Eighteen words would not do... 

A minibinder for a clostridial NifU family protein

The target was a NifU family protein from Clostridia, possibly a single domain of it.

Target sequence: MNKIQQVVSDRIRPALQGHGGDMTITSFSNGILKFKFTGMCSNCPSAWITTEELVKNEILSNVPEVKDVQMEFAVSDELIDMAKKLLNHET

Starting binder, 92 residues: SIPATFRAYKMAAKILAMIIRNMPKEDQEKVHDLQVESDALFLRADSMMKKGESDKDIIRVLKRWRRVLMRIANKLTELLAEQRKKKAAANN

Predicted structure:
């Protein structure tokens, strides 16, 4: 856990804060680290995808004990509707 | 345009995949076959575009992919509504 928080503090949080974001670790169990993305763009699915990839890459590269990293968020109709709008764009 | 449509559907697929991972495993299983089909259509469209296949053929694959992705989205809406109904019943 201390190594994980050091990687977050040293490598991840500065990158997120440059874009108005932050993260909070919610659990680490059975090799799976879970976290929440917070801040200005915390409801932007494209930012969620990019943030999860960033956090996962940094943690897996620096903390061998971690097998996977997953972002937690509440599923909502609003998120599903965002995907539906993309599907109605062009043919 | 074909590239813009491909990018839009790719983003929709990524959003839907994130949603699915955050749902109960039993609900994930209900959309698994559709996800497999979506992944195959993504690879097929990507390959056809790189090989320079005809626009008509690529558009046909993209329209199939859109239908599969919309089926996923509609199923997720249904599953989310069912979870709210179960939660409301449990609170009575």
């Amino acid at each position: 856990m201390n190594k994980i928080q050091q990687v977050v503090s040293d490598r991840i949080r500065p990158a997120l804060q440059g874009h108005g974001g932050d993260m909070t670790i919610t659990s680490f169990s059975n090799g799976i680290l879970k976290f929440k993305f917070t801040g200005m763009c915390s409801n932007c699915p494209s930012a969620w995808i990019t943030t999860e990839e960033l956090v996962k890459n940094e943690i897996l590269s620096n903390v061998p004990e971690v097998k996977d990293v997953q972002m937690e968020f509440a599923v909502s109709d609003e998120l599903i509707d965002m995907a539906k709008k993309l599907l109605n764009h062009e043919t | 345009s074909i590239p813009a449509t491909f990018r839009a559907y790719k983003m929709a697929a990524k959003i839907l995949a994130m949603i699915i991972r955050n749902m109960p495993k039993e609900d994930q299983e209900k959309v698994h076959d559709l996800q497999v089909e979506s992944d195959a259509l993504f690879l097929r469209a990507d390959s056809m575009m790189k090989k320079g296949e005809s626009d008509k053929d690529i558009i046909r694959v993209l329209k199939r992919w859109r239908r599969v992705l919309m089926r996923i989205a509609n199923k997720l809406t249904e599953l989310l509504a069912e979870q709210r109904k179960k939660k409301a019943a449990a609170n009575n």

All structures and effects described here were computed by a prediction model, not measured.

The first mutant combined p.Lys63Met and p.Arg66Leu in the binder, and predicted affinity stayed about level. Neither residue at 63 made lasting contact with the target. Leu66 still lay against the target's Leu87 but lacked arginine's hydrogen bonds to that residue's backbone and to Asn88, suggesting those bonds were dispensable.

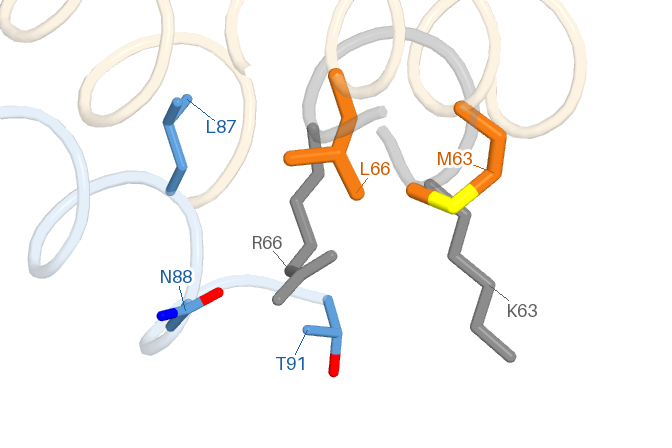
Replacements p.Arg66Leu and p.Lys63Met near the target's Leu87, Asn88 and Thr91, with old side chains gray, new ones orange and target residues blue. Here and below, any dashes link polar atoms that lie close in one sampled model; the description keeps to bonds found in a majority of the models.

With p.Met18Trp and p.Arg21Lys, both in the first helix, predicted affinity fell. Met18 had rested against the target's Trp48, Ile49 and Phe73. Tryptophan lost Ile49 but reached Met71 and Leu79 and hydrogen-bonded to Glu52. Lys21 kept the salt bridge to the target's Glu52, though close to its like-charged Lys56. Either ring bulk or repulsion could have been responsible.

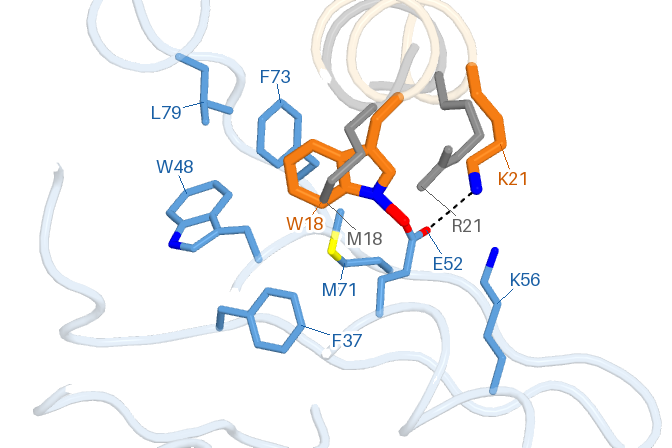
Replacements p.Met18Trp and p.Arg21Lys with the target's Trp48, Glu52, Lys56 and Phe73.

Combining p.Ala8Leu, p.Ile15Thr and p.Met18Tyr was expected to hurt. Leu8 reached the target's His89, while the smaller, polar Thr15 traded its Pro45 for Trp48. Like tryptophan, Tyr18 hydrogen-bonded to the target's Glu52 and lost Ile49. This hinted that flexible methionine fitted better than a ring, though neither ring was tested alone.

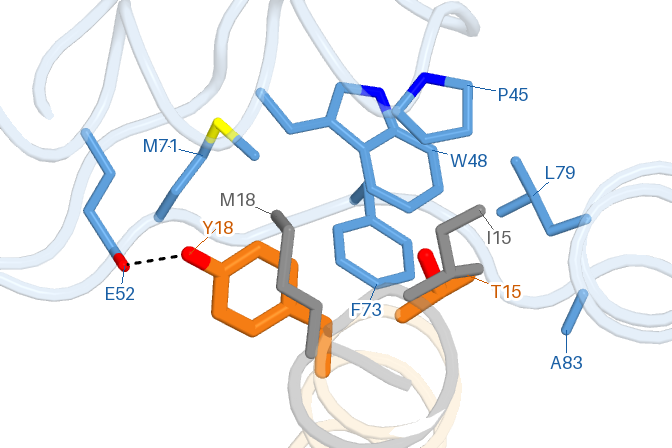
Replacements p.Met18Tyr and p.Ile15Thr with the target's Pro45, Trp48, Glu52 and Phe73.

The pair p.Tyr9Leu and p.Arg66Gly made little difference to predicted binding. Both original side chains had leaned on the target's Leu87, which their successors only grazed, and the Arg66 hydrogen bonds disappeared again. This end of the interface seemed forgiving.

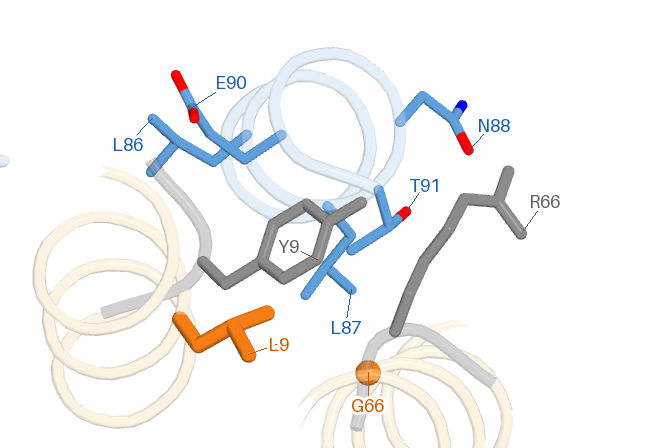
Replacements p.Tyr9Leu and p.Arg66Gly near the target's Leu87, Asn88 and Thr91.

Predicted affinity rose with p.Ile15Leu and p.Asn22Gln, and this mutant became the best design so far. Leu15 kept the target's Pro45 and Ala83 and added Met82. Asn22 had hydrogen-bonded to the backbone of the target's Phe73; glutamine, one carbon longer, also bonded to the Met71 backbone and touched Val75. Either replacement could have supplied the gain.

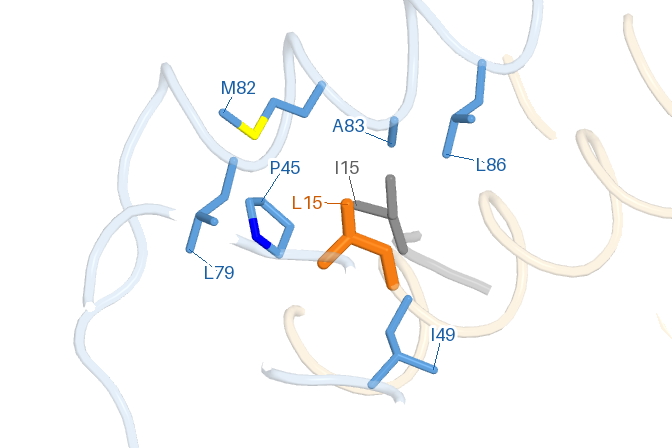
Replacement p.Ile15Leu among the target's Pro45, Met82 and Ala83.

A mutant carrying p.Ala8Pro, p.Ile19Val and p.Ala73Gln was far less likely to bind, by the model, which could not place it reliably. The original residues had touched the target's His89, its hydrophobic patch of Phe73, Val75, Leu79 and Ile80, and its Lys84, respectively. Proline can disrupt a helix, valine fills less space and glutamine needs more, but without a dependable structure these remained guesses.

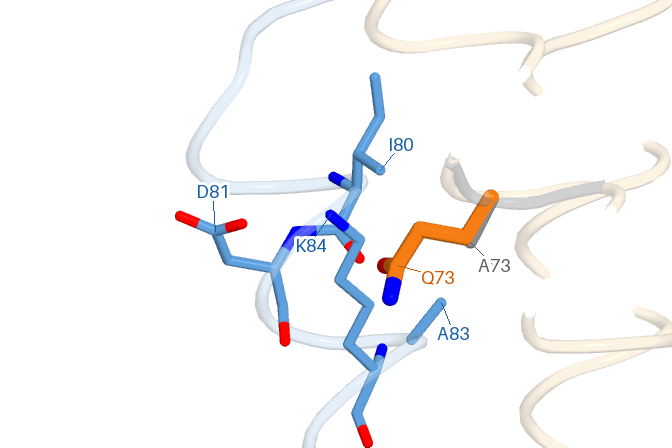
Replacement p.Ala73Gln, laid onto the earlier design's pose, near the target's Ile80 and Lys84.

On its own, p.Leu76Ala in the third helix was expected to help, and it was carried forward. Both leucine and alanine touched the target's Ile80, and no new contact explained the gain. Perhaps the smaller side chain let the helix settle more comfortably.

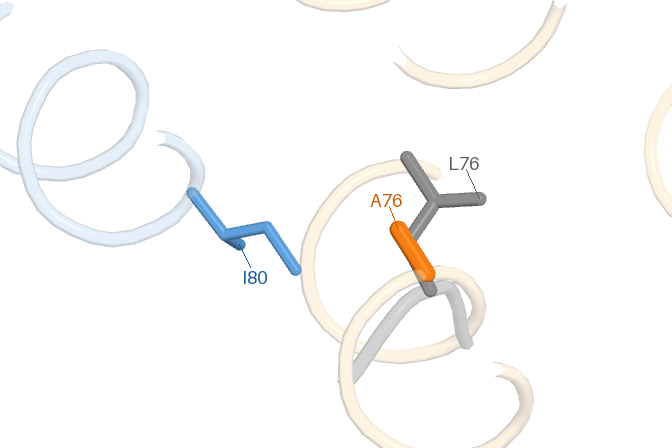
Replacement p.Leu76Ala beside the target's Ile80.

Introducing p.Arg21Ile and p.Leu69Ile lowered predicted affinity. Ile69 touched the target's Leu87 just as leucine had. Ile21, however, only brushed the target's Gln70, giving up arginine's salt bridge to Glu52 and hydrogen bond to the Met71 backbone. That lost polar pairing was the likelier cause.

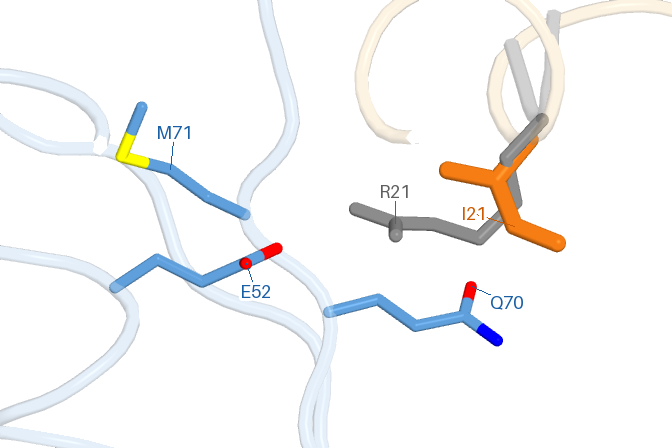
Replacement p.Arg21Ile near the target's Glu52, Gln70 and Met71.

The single replacement p.Leu69Tyr left the binder about as likely to bind, by the model, and was not kept. Tyrosine retained the target's Leu87, added Ala83 and hydrogen-bonded to its backbone. Meanwhile the binder's Met11, Leu15 and Leu16 each lost a contact, possibly cancelling the benefit.

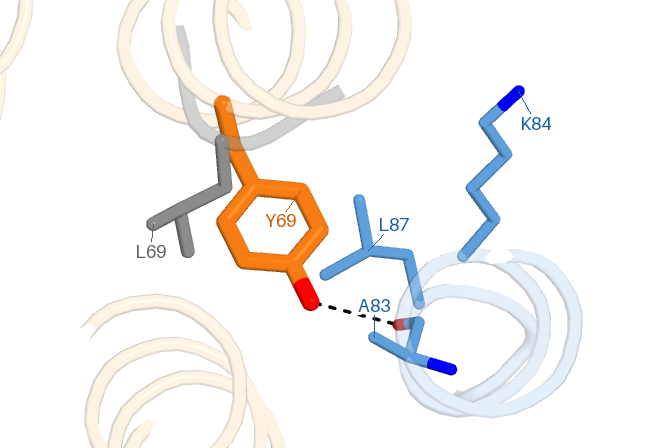
Replacement p.Leu69Tyr with the target's Ala83, Lys84 and Leu87.

With p.Arg21Gln alone, predicted affinity dropped. Glutamine still lay against the target's Gln70 but made neither the Glu52 salt bridge nor the Met71 backbone bond. Polarity was apparently not enough here without arginine's charge and reach.

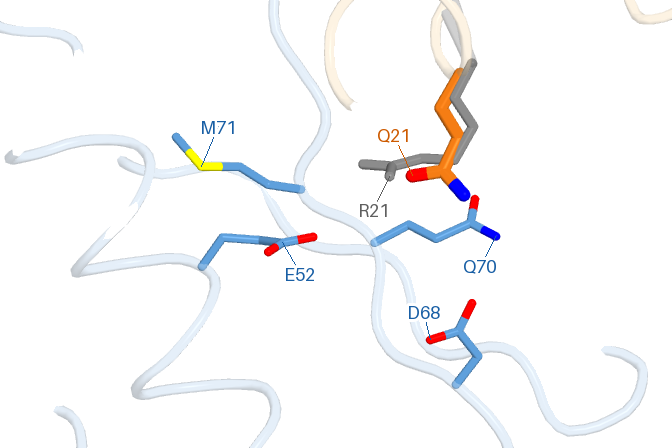
Replacement p.Arg21Gln near the target's Glu52, Gln70 and Met71.

The p.Asn74Tyr mutant was less likely to bind, by the model. Asparagine had hydrogen-bonded to the target's Lys84, whereas tyrosine merely rested against it, and the binder's Thr77 lost its bond to that lysine too. A compact polar side chain seemed the better partner for the charged amine.

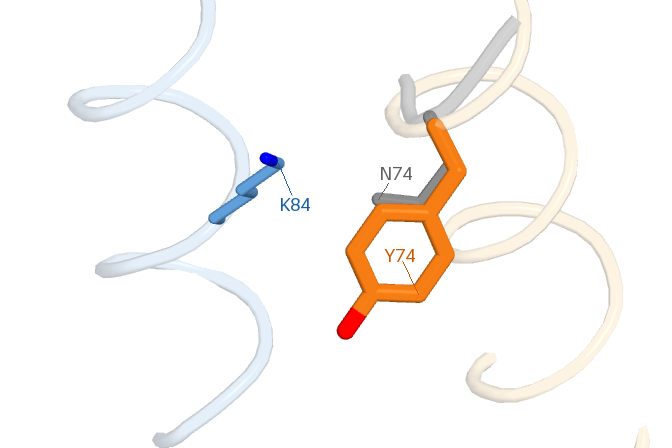
Replacement p.Asn74Tyr beside the target's Lys84.

Predicted affinity fell sharply with p.Leu15Val and p.Arg84Tyr. The shorter Val15 exchanged the target's Met82 for Ile49 while keeping Ala83. Tyr84 could not reproduce arginine's salt bridge to the target's Asp77 and only skimmed Val75. Poorer packing and the lost charge pair may both have mattered.

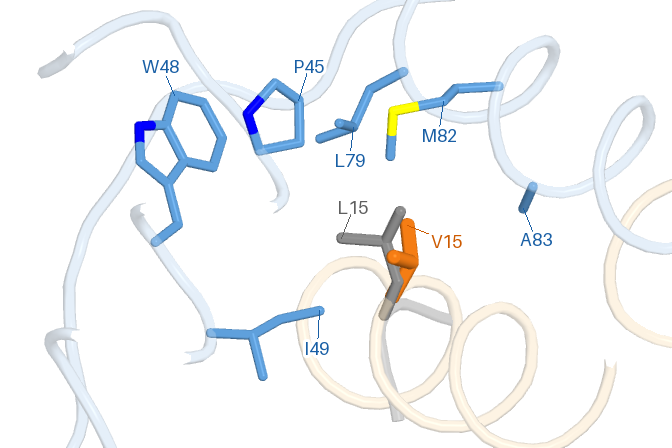
Replacement p.Leu15Val with the target's Ile49, Met82 and Ala83.

Together, p.Ala4Leu, p.Met23Phe and p.Lys25Glu raised predicted affinity, and all three entered the best design so far. Phe23, in the loop after the first helix, sat against the target's Val75, which methionine had scarcely reached. Position 4 still only grazed the target's His89, and position 25 had no lasting contact. Phe23 offered the clearest explanation but was not isolated. The gain came despite lost hydrogen bonds from the binder's Arg21 and Thr77.

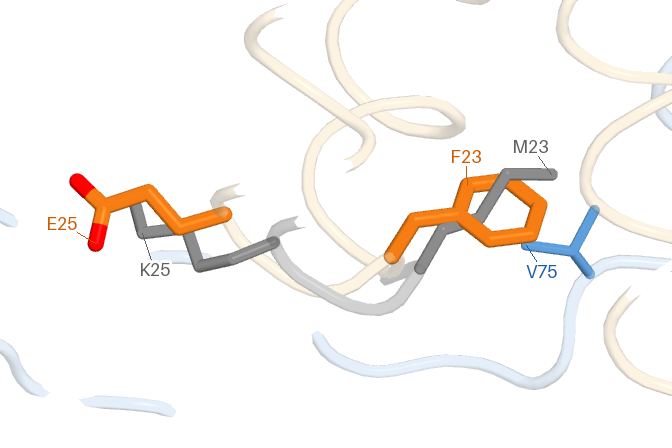
Replacements p.Met23Phe and p.Lys25Glu, shown with the target's Val75.

Next, p.Leu4Asn had essentially no predicted effect. Asparagine brushed the target's His89 as lightly as leucine had, suggesting that side-chain chemistry mattered little at this edge.

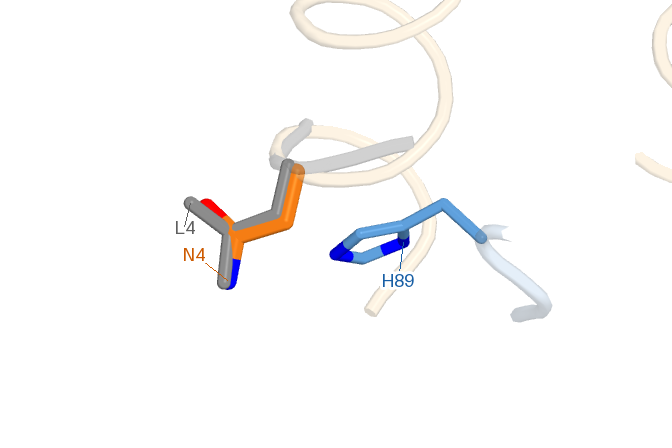
Replacement p.Leu4Asn near the target's His89.

Restoring two starting residues, with p.Leu15Ile and p.Gln22Asn, was expected to hurt badly. Ile15 kept the target's Pro45 and Ala83 and added Leu79. Asn22 lost the bond to the target's Met71 backbone and the contact with Val75, while the binder's Met18 lost Glu52 and Met71. The pair seemed to support packing beyond its own positions.

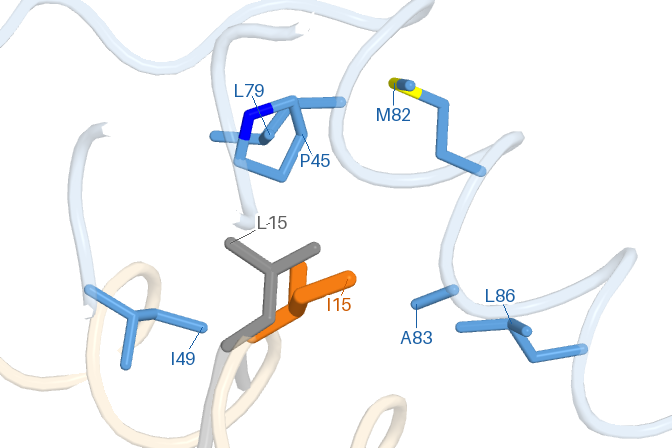
Replacement p.Leu15Ile with the target's Pro45, Leu79 and Ala83.

The combination of p.Met18Asn and p.Arg66Asn brought a large fall in predicted affinity. Asn18 hydrogen-bonded to the target's Glu52 and kept Phe73, but lost Trp48, Ile49 and Met71. Asn66 retained only the bond to the target's Leu87 backbone. Since earlier mutants had tolerated losing Arg66, the missing hydrophobic packing at 18 was the stronger suspect.

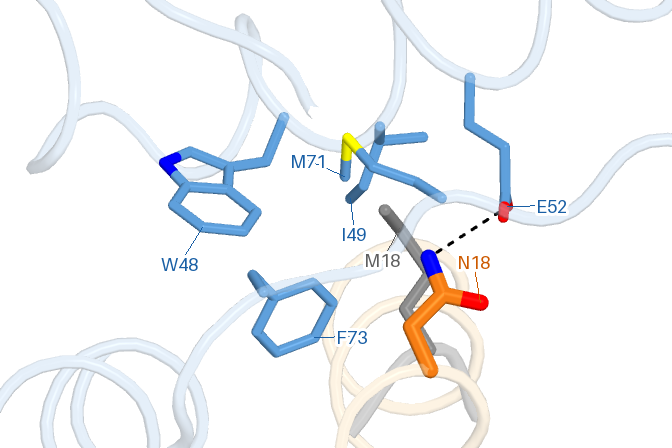
Replacement p.Met18Asn among the target's Trp48, Ile49, Glu52, Met71 and Phe73.

With p.Leu4Ala and p.Gln22Asn, the binder was less likely to bind, by the model. Ala4 grazed the target's His89 as before, while Asn22 again missed its Met71 backbone and Val75. Position 4 had tolerated change, so the shorter amide at 22 was probably responsible. The steeper fall when Ile15 accompanied Asn22 suggested that Leu15 contributed as well.

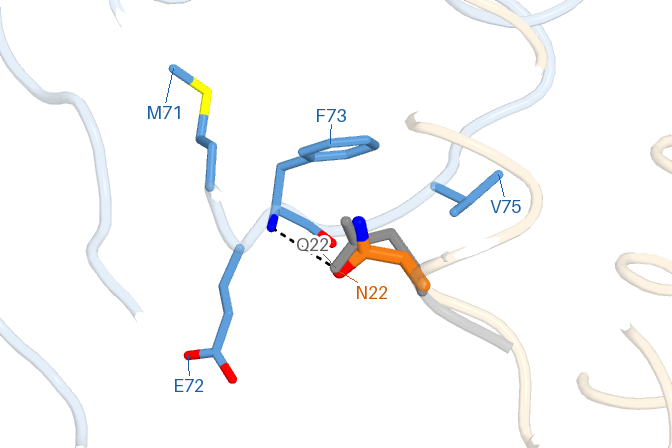
Replacement p.Gln22Asn with the target's Met71, Phe73 and Val75.

Predicted affinity held steady with p.Leu16Met, which was not kept. Both hydrophobic side chains touched the target's Ala83. The binder's Met11 lost the target's Ser46, and its Arg66 lost the bond to Asn88, at no evident cost.

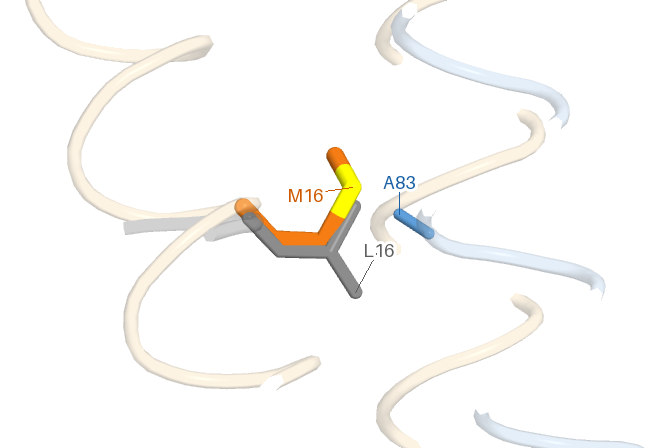
Replacement p.Leu16Met beside the target's Ala83.

The best design overall carried p.Ala4Leu, p.Ile15Leu, p.Asn22Gln, p.Met23Phe, p.Lys25Glu and p.Leu76Ala. It had a confidently modelled interface and was far more likely to bind than the starting design, by the model.

Final binder: SIPLTFRAYKMAAKLLAMIIRQFPEEDQEKVHDLQVESDALFLRADSMMKKGESDKDIIRVLKRWRRVLMRIANKATELLAEQRKKKAAANN

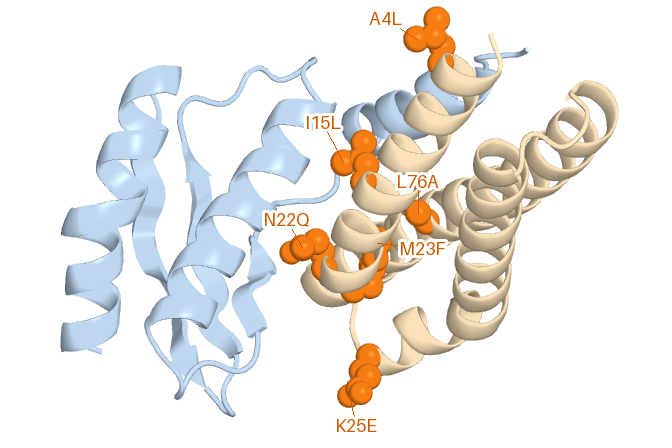
The final complex, with the target pale blue, the binder pale orange and side chains that differ from the start as orange spheres.

For this target, the predictions favored a hydrophobic face on the binder's first helix: Leu15 against the target's Pro45 and Ala83, flexible Met18 among its Trp48, Ile49, Met71 and Phe73, and Ile19 on its patch from Phe73 to Ile80. Beside these, they favored Gln22, long enough to bond to the target's backbone at both Met71 and Phe73, and positively charged Arg21 opposite its Glu52. On the third helix, they preferred small Ala76 against the target's Ile80 and polar Asn74 beside its Lys84. Phe23 on the target's Val75 and Arg84 paired with its Asp77 looked useful, on less direct evidence.

Binder positions 4, 9, 16, 63, 66 and 69 each tolerated some change. The predictions argued against a neutral residue at 21, a shorter amide at 22 and tyrosine at 74. From combined replacements only, they also cautioned against beta-branched residues at 15, rings or a small polar residue at 18, and proline within the first helix.